# Fitting a nanobody to a SnoaL-like protein

How does a binder cover a surface where opposite charges lie among small hydrophobic groups and exposed backbone? This site on a bacterial SnoaL-like domain-containing protein presents that mixture across helices, strands and loops. Burying its nonpolar groups can be favorable, but any polar group that loses water needs a new partner.

Target sequence: MPNPESDRIAIRALIENWALWRDAGDWERFATVWHPVDGWMSATWFQGPAAEFIEQSRRGFDAGVSILHFLGGHTADVVGDRAVAQTKMTISQRASVDGVEVDVTCTGRFYDFLGRHGDSWTIVRRQPIYEKDRLDVVDPSTTLELDADLLRRFPTGYRHLGYLQTKAGFTVKPGLPGLKGEAVERLYQEGEKWLAGSQTAGDPR

Starting nanobody: QVQLVESGGALVQPGGSLRLSCAASGFSISKYTVRWYRQAPGKEREWVAGMVKNRGSASYEDSVKGRFTISRDDARNTVYLQMNSLKPEDTAVYYCNVADNQEYWGQGTQVTVSS

Predicted structure:
């Protein structure tokens, strides 16, 4: 018999599995965390159906893209077969920028719209909230000059992550949610609509 | 035991207003998320409005936002849908719904918007 406390435990486990399975390249298990029809990912470098996100993530992983996810505190609001969860997270991406190895650390939250599929909770939509980041050179004896104009193309919450990903050849979406502003307030409203019964988990476009 | 009964559906002209009621018995609505849905002939049932339990705000489908208002009266154990500026597209059977770890539906009330 499902109950709110059991559901919150299952949702947290699902979200922890997302991070560990993705970071380990366990794509078969990673696919199971998503709603098989409606799953949607809205990251900096990708917006689209989960099946496409999984395939693009696999290709990046096989090509040596180095991304890790660390999770922290977690909360979930559960209404019947629907939930909204927020999970503290850090994205850590290592790459080479102009011949210099760097780490970018971007901290924020995963904002997850969840629904049941059969007896299991699944992610219907993930929208990260990007709150702050920084870029560090890995070898402290080296220096790296950053293109200030490129940095300013992105909000402060993922400015360096967007820089790194643009230099790596990805198209990075501007205007994604940060700590404050219209984008995150709209996301909160979409979460309330989802819990209230909306047919869709908002409009991620 | 648990029963939801909708009332207030009628034939109205475009631009008119209606107030739908949903009387609950066998439980207290204050502990439930309350919702309205509608289903037009030949279409899938669609969500219209909802108020999540333990929250003070309401949410609406985009096409009705600004025209419809969901409210609840805990003392009367009743949910309302005030519908203003009605359009022919609003013609449907309207259903009351409550949800927590179970989901209950009323039998519906017909709203027809036609000149």
């Amino acid at each position: 018999m499902p109950n709110p406390e059991s559901d919150r435990i299952a949702i947290r486990a699902l979200i922890e599995n997302w991070a560990l399975w993705r970071d380990a390249g366990d794509w078969e298990r990673f696919a199971t965390v998503w709603h098989p029809v409606d799953g949607w990912m809205s990251a900096t470098w990708f917006q689209g159906p989960a099946a496409e996100f999984i395939e693009q993530s696999r290709r990046g992983f096989d090509a040596g893209v180095s991304i890790l996810h660390f999770l922290g505190g977690h909360t979930a609001d559960v209404v019947g077969d629907r939930a909204v969860a927020q999970t503290k997270m850090t994205i850590s991406q290592r790459a080479s920028v102009d011949g210099v190895e760097v780490d970018v650390t971007c901290t924020g939250r995963f904002y997850d719209f969840l629904g049941r599929h059969g007896d299991s909770w699944t992610i219907v939509r993930r929208q990260p909230i990007y709150e702050k980041d920084r870029l560090d050179v890995v070898d402290p004896s080296t220096t790296l000059e950053l293109d200030a104009d490129l940095l300013r193309r992105f909000p402060t919450g993922y400015r360096h992550l967007g820089y790194l990903q643009t230099k790596a050849g990805f198209t990075v979406k501007p205007g994604l949610p940060g700590l404050k502003g219209e984008a995150v307030e709209r996301l909160y409203q979409e979460g309330e609509k989802w819990l209230a019964g909306s047919q869709t988990a908002g409009d991620p476009r | 035991q648990v029963q939801l009964v909708e009332s207030g559906g009628a034939l109205v002209q475009p631009g008119g207003s209606l107030r739908l009621s949903c009387a609950a018995s066998g439980f207290s609505i204050s502990k439930y998320t309350v919702r309205w849905y509608r289903q037009a002939p030949g279409k899938e049932r669609e969500w219209v409005a909802g108020m999540v339990k333990n929250r003070g705000s309401a949410s609406y489908e985009d096409s009705v936002k600004g025209r419809f208002t969901i409210s609840r009266d805990d003392a009367r154990n009743t949910v309302y849908l005030q519908m203003n500026s009605l359009k022919p597209e609003d013609t449907a059977v309207y259903y009351c719904n409550v949800a927590d770890n179970q989901e209950y539906w009323g039998q519906g009330t017909q709203v027809t918007v036609s000149s």

All structures and effects on binding here are computed, and none has been tested by experiment. Numbering runs sequentially along each chain, without an antibody scheme.

Initially, binder T33 rests on target V79, while binder R35, W47 and V52 gather around target A196. Binder R55 forms salt bridges with target D77 and E192, and binder D62 with target K193. Each mutant is built from, and compared with, the best design so far.

## CDR3 and the target's N-terminus

Problem: What do the CDR3 substitutions N101Y and Q102D do?

Solution: The mutant is predicted to bind better, and both are kept. Binder N101 only grazes target P2, whereas tyrosine lies against P2, N3, P4 and D7 and hydrogen-bonds to D7. Aromatic rings suit proline surfaces, and binder position 102 has no lasting contact either way, so tyrosine is the likelier contributor, though it is not tested alone.

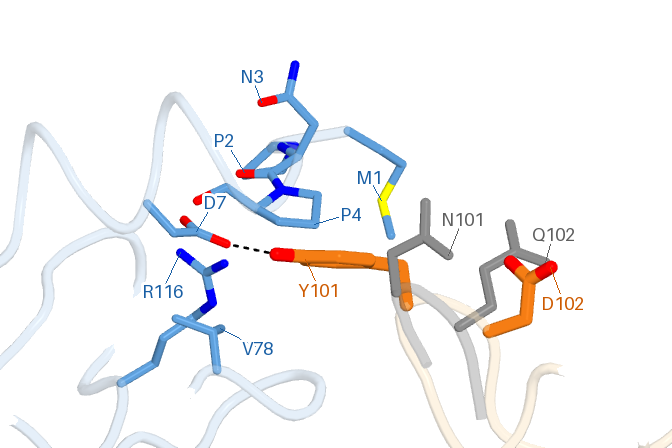
N101Y and Q102D, with old side chains gray, new ones orange, and target residues including P2, N3, P4 and D7 blue. Dashes in these pictures mark polar contacts in a single prediction; only those that persist from model to model count as bonds in the text.

Problem: How does S59N in CDR2 fare with Y101K?

Solution: Predicted binding is about the same, and neither is kept. Lysine retains only the contact with target P4, while binder position 59 extends its reach from target K193 to E192 and A196. One change may offset the other.

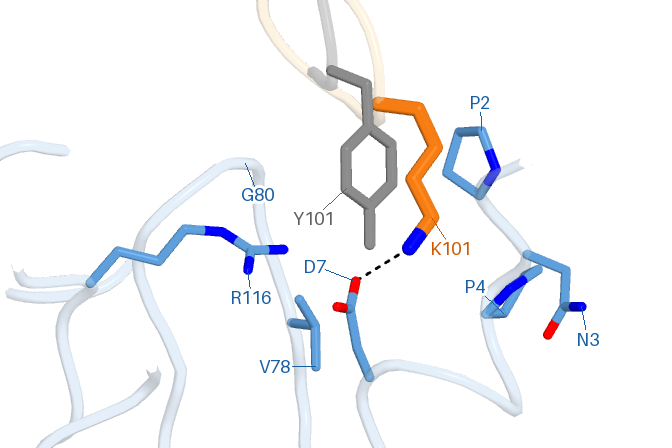
Y101K beside target P2, N3, P4 and D7.

## CDR2 and the margins of the site

Problem: What follows from N54G and G56T, both in CDR2?

Solution: This is a predicted gain, and both carry forward. Neither position holds a target contact before or after, so contacts do not explain it. They flank binder R55 and might influence the shape of its loop.

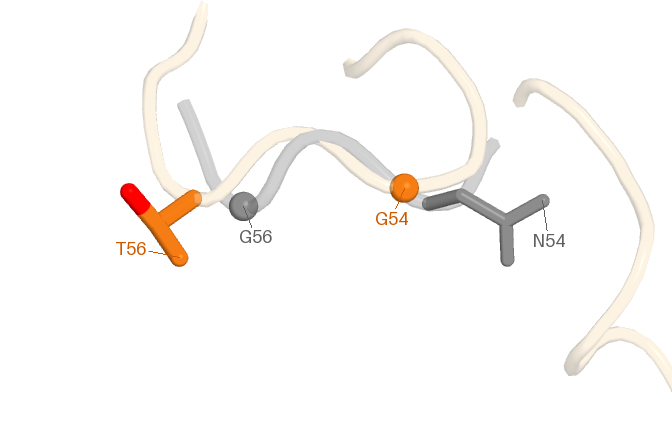
N54G and G56T, with no target residue near enough to draw.

Problem: What happens with A58G in CDR2 and D100N in CDR3?

Solution: The pair is computed to be unfavorable and is dropped. Binder position 58 makes no stable contact in either form. Binder D100 only brushes target V78, V79 and G80, while N100 forms a backbone-to-backbone hydrogen bond with G80. That added bond leaves the loss unexplained.

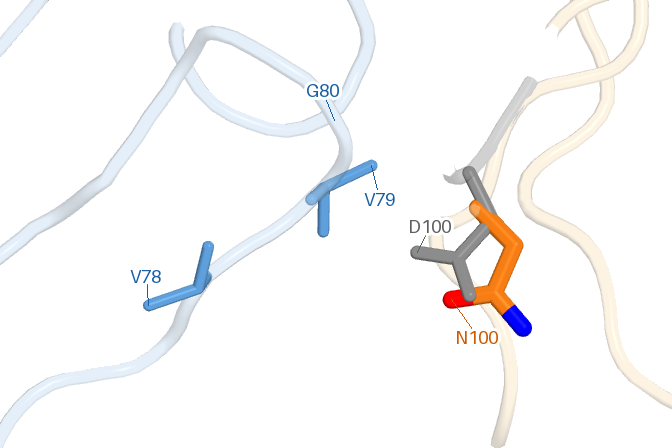
D100N beside target V78, V79 and G80.

Problem: How do S28T in CDR1 and K53Y in CDR2 compare?

Solution: The mutant is predicted to bind worse and is set aside. Binder K53 skims target V78; tyrosine finds no lasting partner, nor does either residue at binder position 28. So small a contact change offers no clear cause.

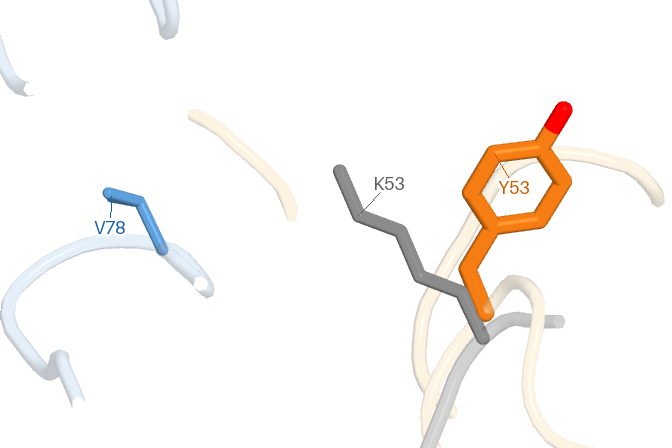
K53Y near target V78.

## Facing the target's strands and C-terminal helix

Problem: What is the effect of R35I in CDR1 with Y101M?

Solution: The calculation disfavors the pair, so neither stays. Binder R35 lies against target A196 and hydrogen-bonds to its backbone. Isoleucine has no side-chain donor and only grazes target A196 and G197. Methionine loses the tyrosine's N-terminal contacts, and binder D100 now sits near the like charge of target D81. Either substitution could be responsible.

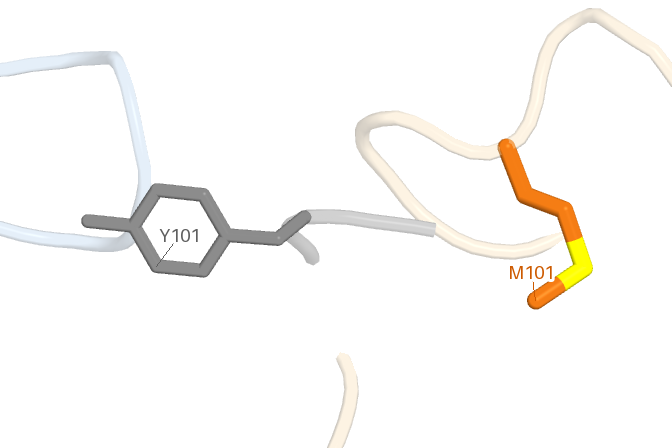
Y101M, with the old binder laid onto the new pose and no target residue close enough to draw.

Problem: What comes of R55L in CDR2 with D100E?

Solution: The result is a large predicted loss, and both are discarded. Leucine still touches target E192 but cannot form the arginine's salt bridges to D77 and E192. Binder Y101 also loses its hydrogen bond to target D7. New hydrogen bonds, including one between the backbones of binder E100 and target G80, apparently fail to compensate.

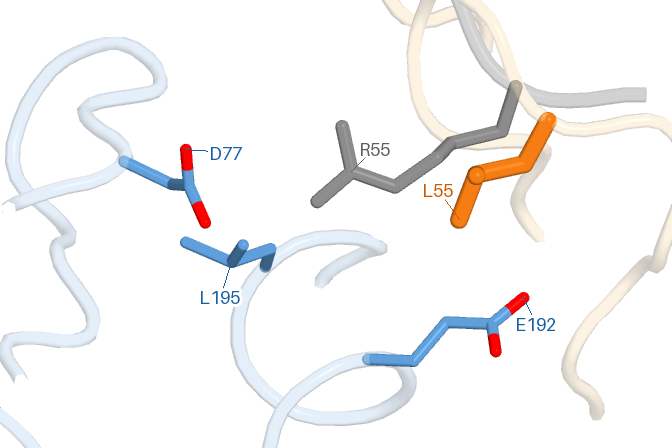
R55L with target D77, E192 and L195.

Problem: How does the design respond to V52A in CDR2 and Y101L?

Solution: It is predicted to bind far worse, and the pair is dropped. The mutant cannot be placed reliably, so its contacts are unknown. Alanine offers less surface than the valine that meets target L195 and A196, and leucine lacks tyrosine's ring and hydroxyl, so two patches may suffer together.

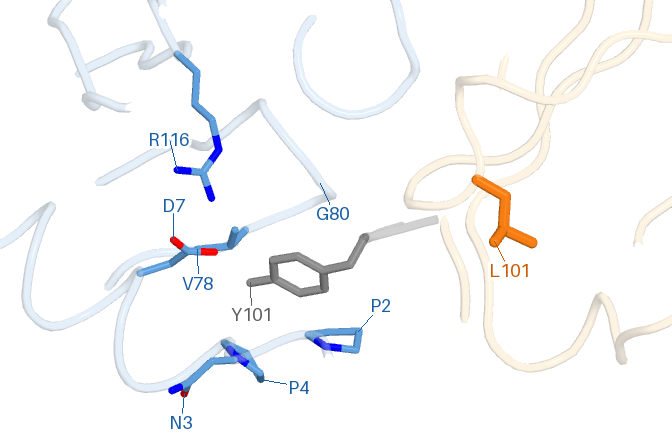
Y101L, with the mutant laid onto the earlier design's pose beside target P2, N3, P4 and D7.

Problem: What do T33I in CDR1 and S59M in CDR2 bring?

Solution: They are strongly disfavored by the calculation and are not kept. Isoleucine rests on target V79 as threonine does, and methionine adds target E192 and A196 to serine's contact with K193. However, binder R35 loses its hydrogen bond to target A196. The extra bulk may disturb the fit there.

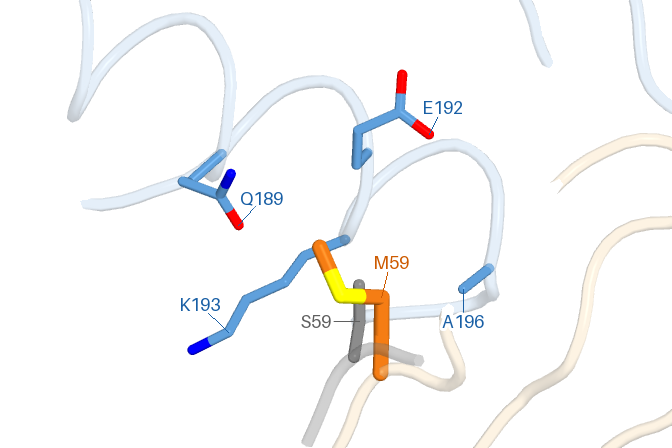
S59M beside target Q189, E192, K193 and A196.

## Neighbors of the contact residues

Problem: What happens when V34L in CDR1 accompanies A58G?

Solution: The mutant is superior by the score and becomes the best design so far. Neither position engages the target steadily, before or after, but binder D100 gains a hydrogen bond to the backbone of target G80, suggesting an indirect adjustment. A58G also appears in the unfavorable pair with D100N, so the accompanying substitution evidently matters.

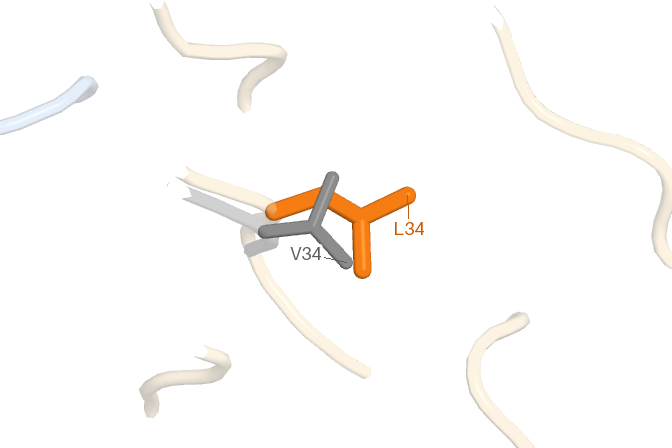
V34L, with no target residue within drawing distance.

## The CDRs across the whole site

Problem: How does R55P in CDR2 fare alongside Y101K?

Solution: It brings a large predicted loss, and neither is retained. Proline forfeits the salt bridges to target D77 and E192. Binder Y101, which by now also meets target G80 and hydrogen-bonds to the backbone of N3, gives way to a lysine that merely brushes target M1. Since Y101K is tolerated with S59N in an earlier design, R55P is the stronger suspect.

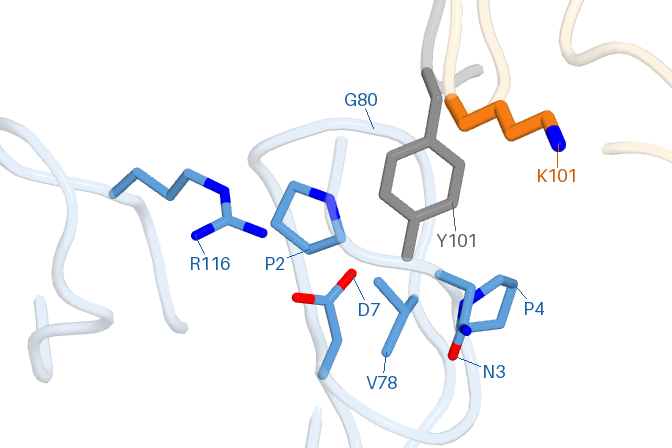
Y101K near target P2, N3, P4, D7 and G80.

Problem: What results from two valines, T33V and Y101V?

Solution: The pair is computed to be very unfavorable and is dropped. Binder V33 keeps target V79 and adds A196, but binder V101 reaches only target P4. Binder R55 also loses its salt bridge to target D77. Valine seems too short to replace the tyrosine.

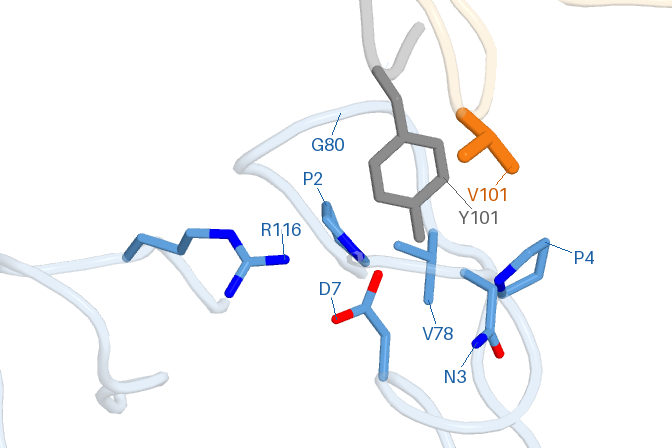
Y101V with target P2, N3, P4 and D7.

Problem: What do G50F and S59A do within CDR2?

Solution: This mutant is far inferior by the score and is set aside. No dependable pose emerges. Binder G50 lies just within reach of target A196, so a phenyl ring may not fit, although replacing the serine against target K193 could also contribute.

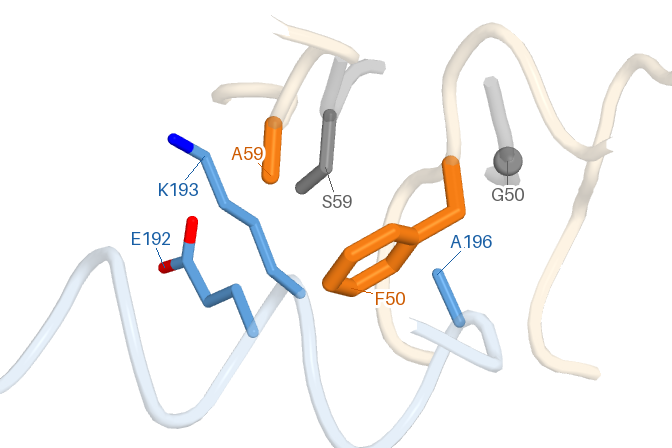
G50F and S59A beside target E192, K193 and A196.

Problem: What happens when K53Y and D100N are combined?

Solution: Binding is predicted to be far worse, and neither stays. The light contact of binder K53 with target V78 disappears, and binder N100 lacks the aspartate's hydrogen bond to target G80. Binder R35 also loses its hold on target A196. Both substitutions occur in earlier losing pairs, but neither is isolated.

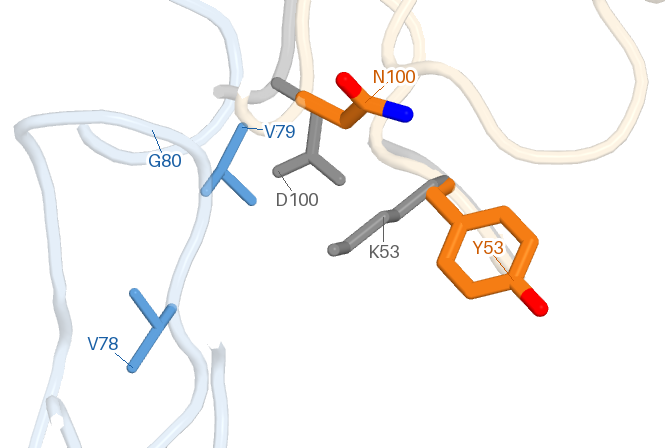
D100N and K53Y near target V78, V79 and G80.

Problem: How do S59Y and D100L change matters?

Solution: The calculation strongly disfavors them, and they are discarded. Tyrosine covers target E192 and A196 as well as K193, while leucine gives up the hydrogen bond to target G80. Binder R35 shifts its hydrogen bond from target A196 to L195, and binder R55 loses target D77. Wider coverage apparently does not repay these polar changes.

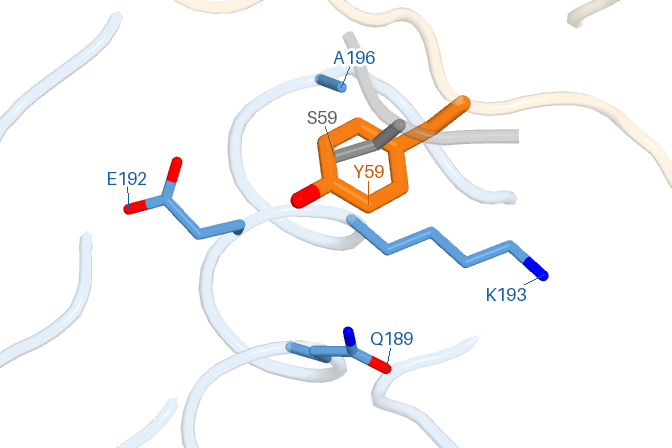
S59Y with target Q189, E192, K193 and A196.

Problem: What is the effect of R35Y with Y101D?

Solution: The predicted loss is large, and the pair is dropped. Without a trustworthy pose, reasons are tentative. R35Y removes a positive charge near target R82, but also the arginine that bonds to target A196. Y101D replaces a ring with a negative charge that target D7 may repel.

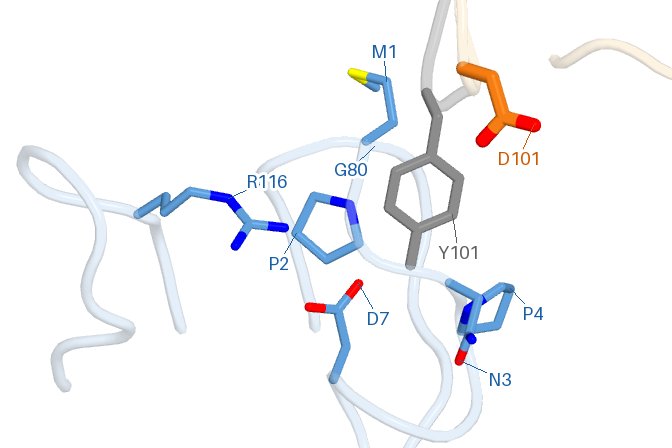
Y101D near target P2, N3, P4, D7 and R116.

## The whole interface

The best design overall carries V34L, N54G, G56T, A58G, N101Y and Q102D. It is predicted to bind far better than the start, with a confidently modeled interface.

Final nanobody: QVQLVESGGALVQPGGSLRLSCAASGFSISKYTLRWYRQAPGKEREWVAGMVKGRTSGSYEDSVKGRFTISRDDARNTVYLQMNSLKPEDTAVYYCNVADYDEYWGQGTQVTVSS

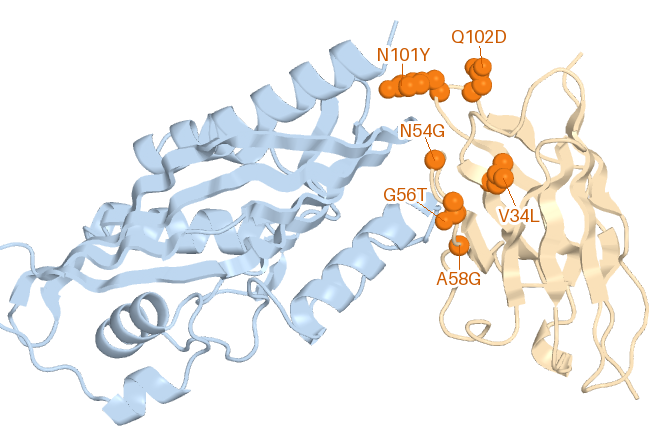
The final complex, with the target pale blue, the binder pale orange and side chains that differ from the start as orange spheres.

Because substitutions come in pairs, preferences at single positions are inferences. The predictions favor tyrosine at binder position 101 against the target's N-terminal prolines and D7, arginine at 55 between target D77 and E192, and aspartate at 100 beside the backbone of target G80.

Around target A196, they favor binder R35 despite nearby target R82, along with a hydrophobic valine at binder position 52 and glycine at 50. Binder T33 covers target V79. The binder's framework contributes W47 against target K193 and A196 through S198, D62 paired with target K193, and the R45 backbone bonded to target Q199, though none of these is varied.

The predictions argue against bulky residues at binder positions 50 and 59, tyrosine at 53, and trading salt bridges or hydrogen bonds for more nonpolar contact. They favor keeping those polar partners in place, with room for adjustment at neighboring positions that do not touch the target.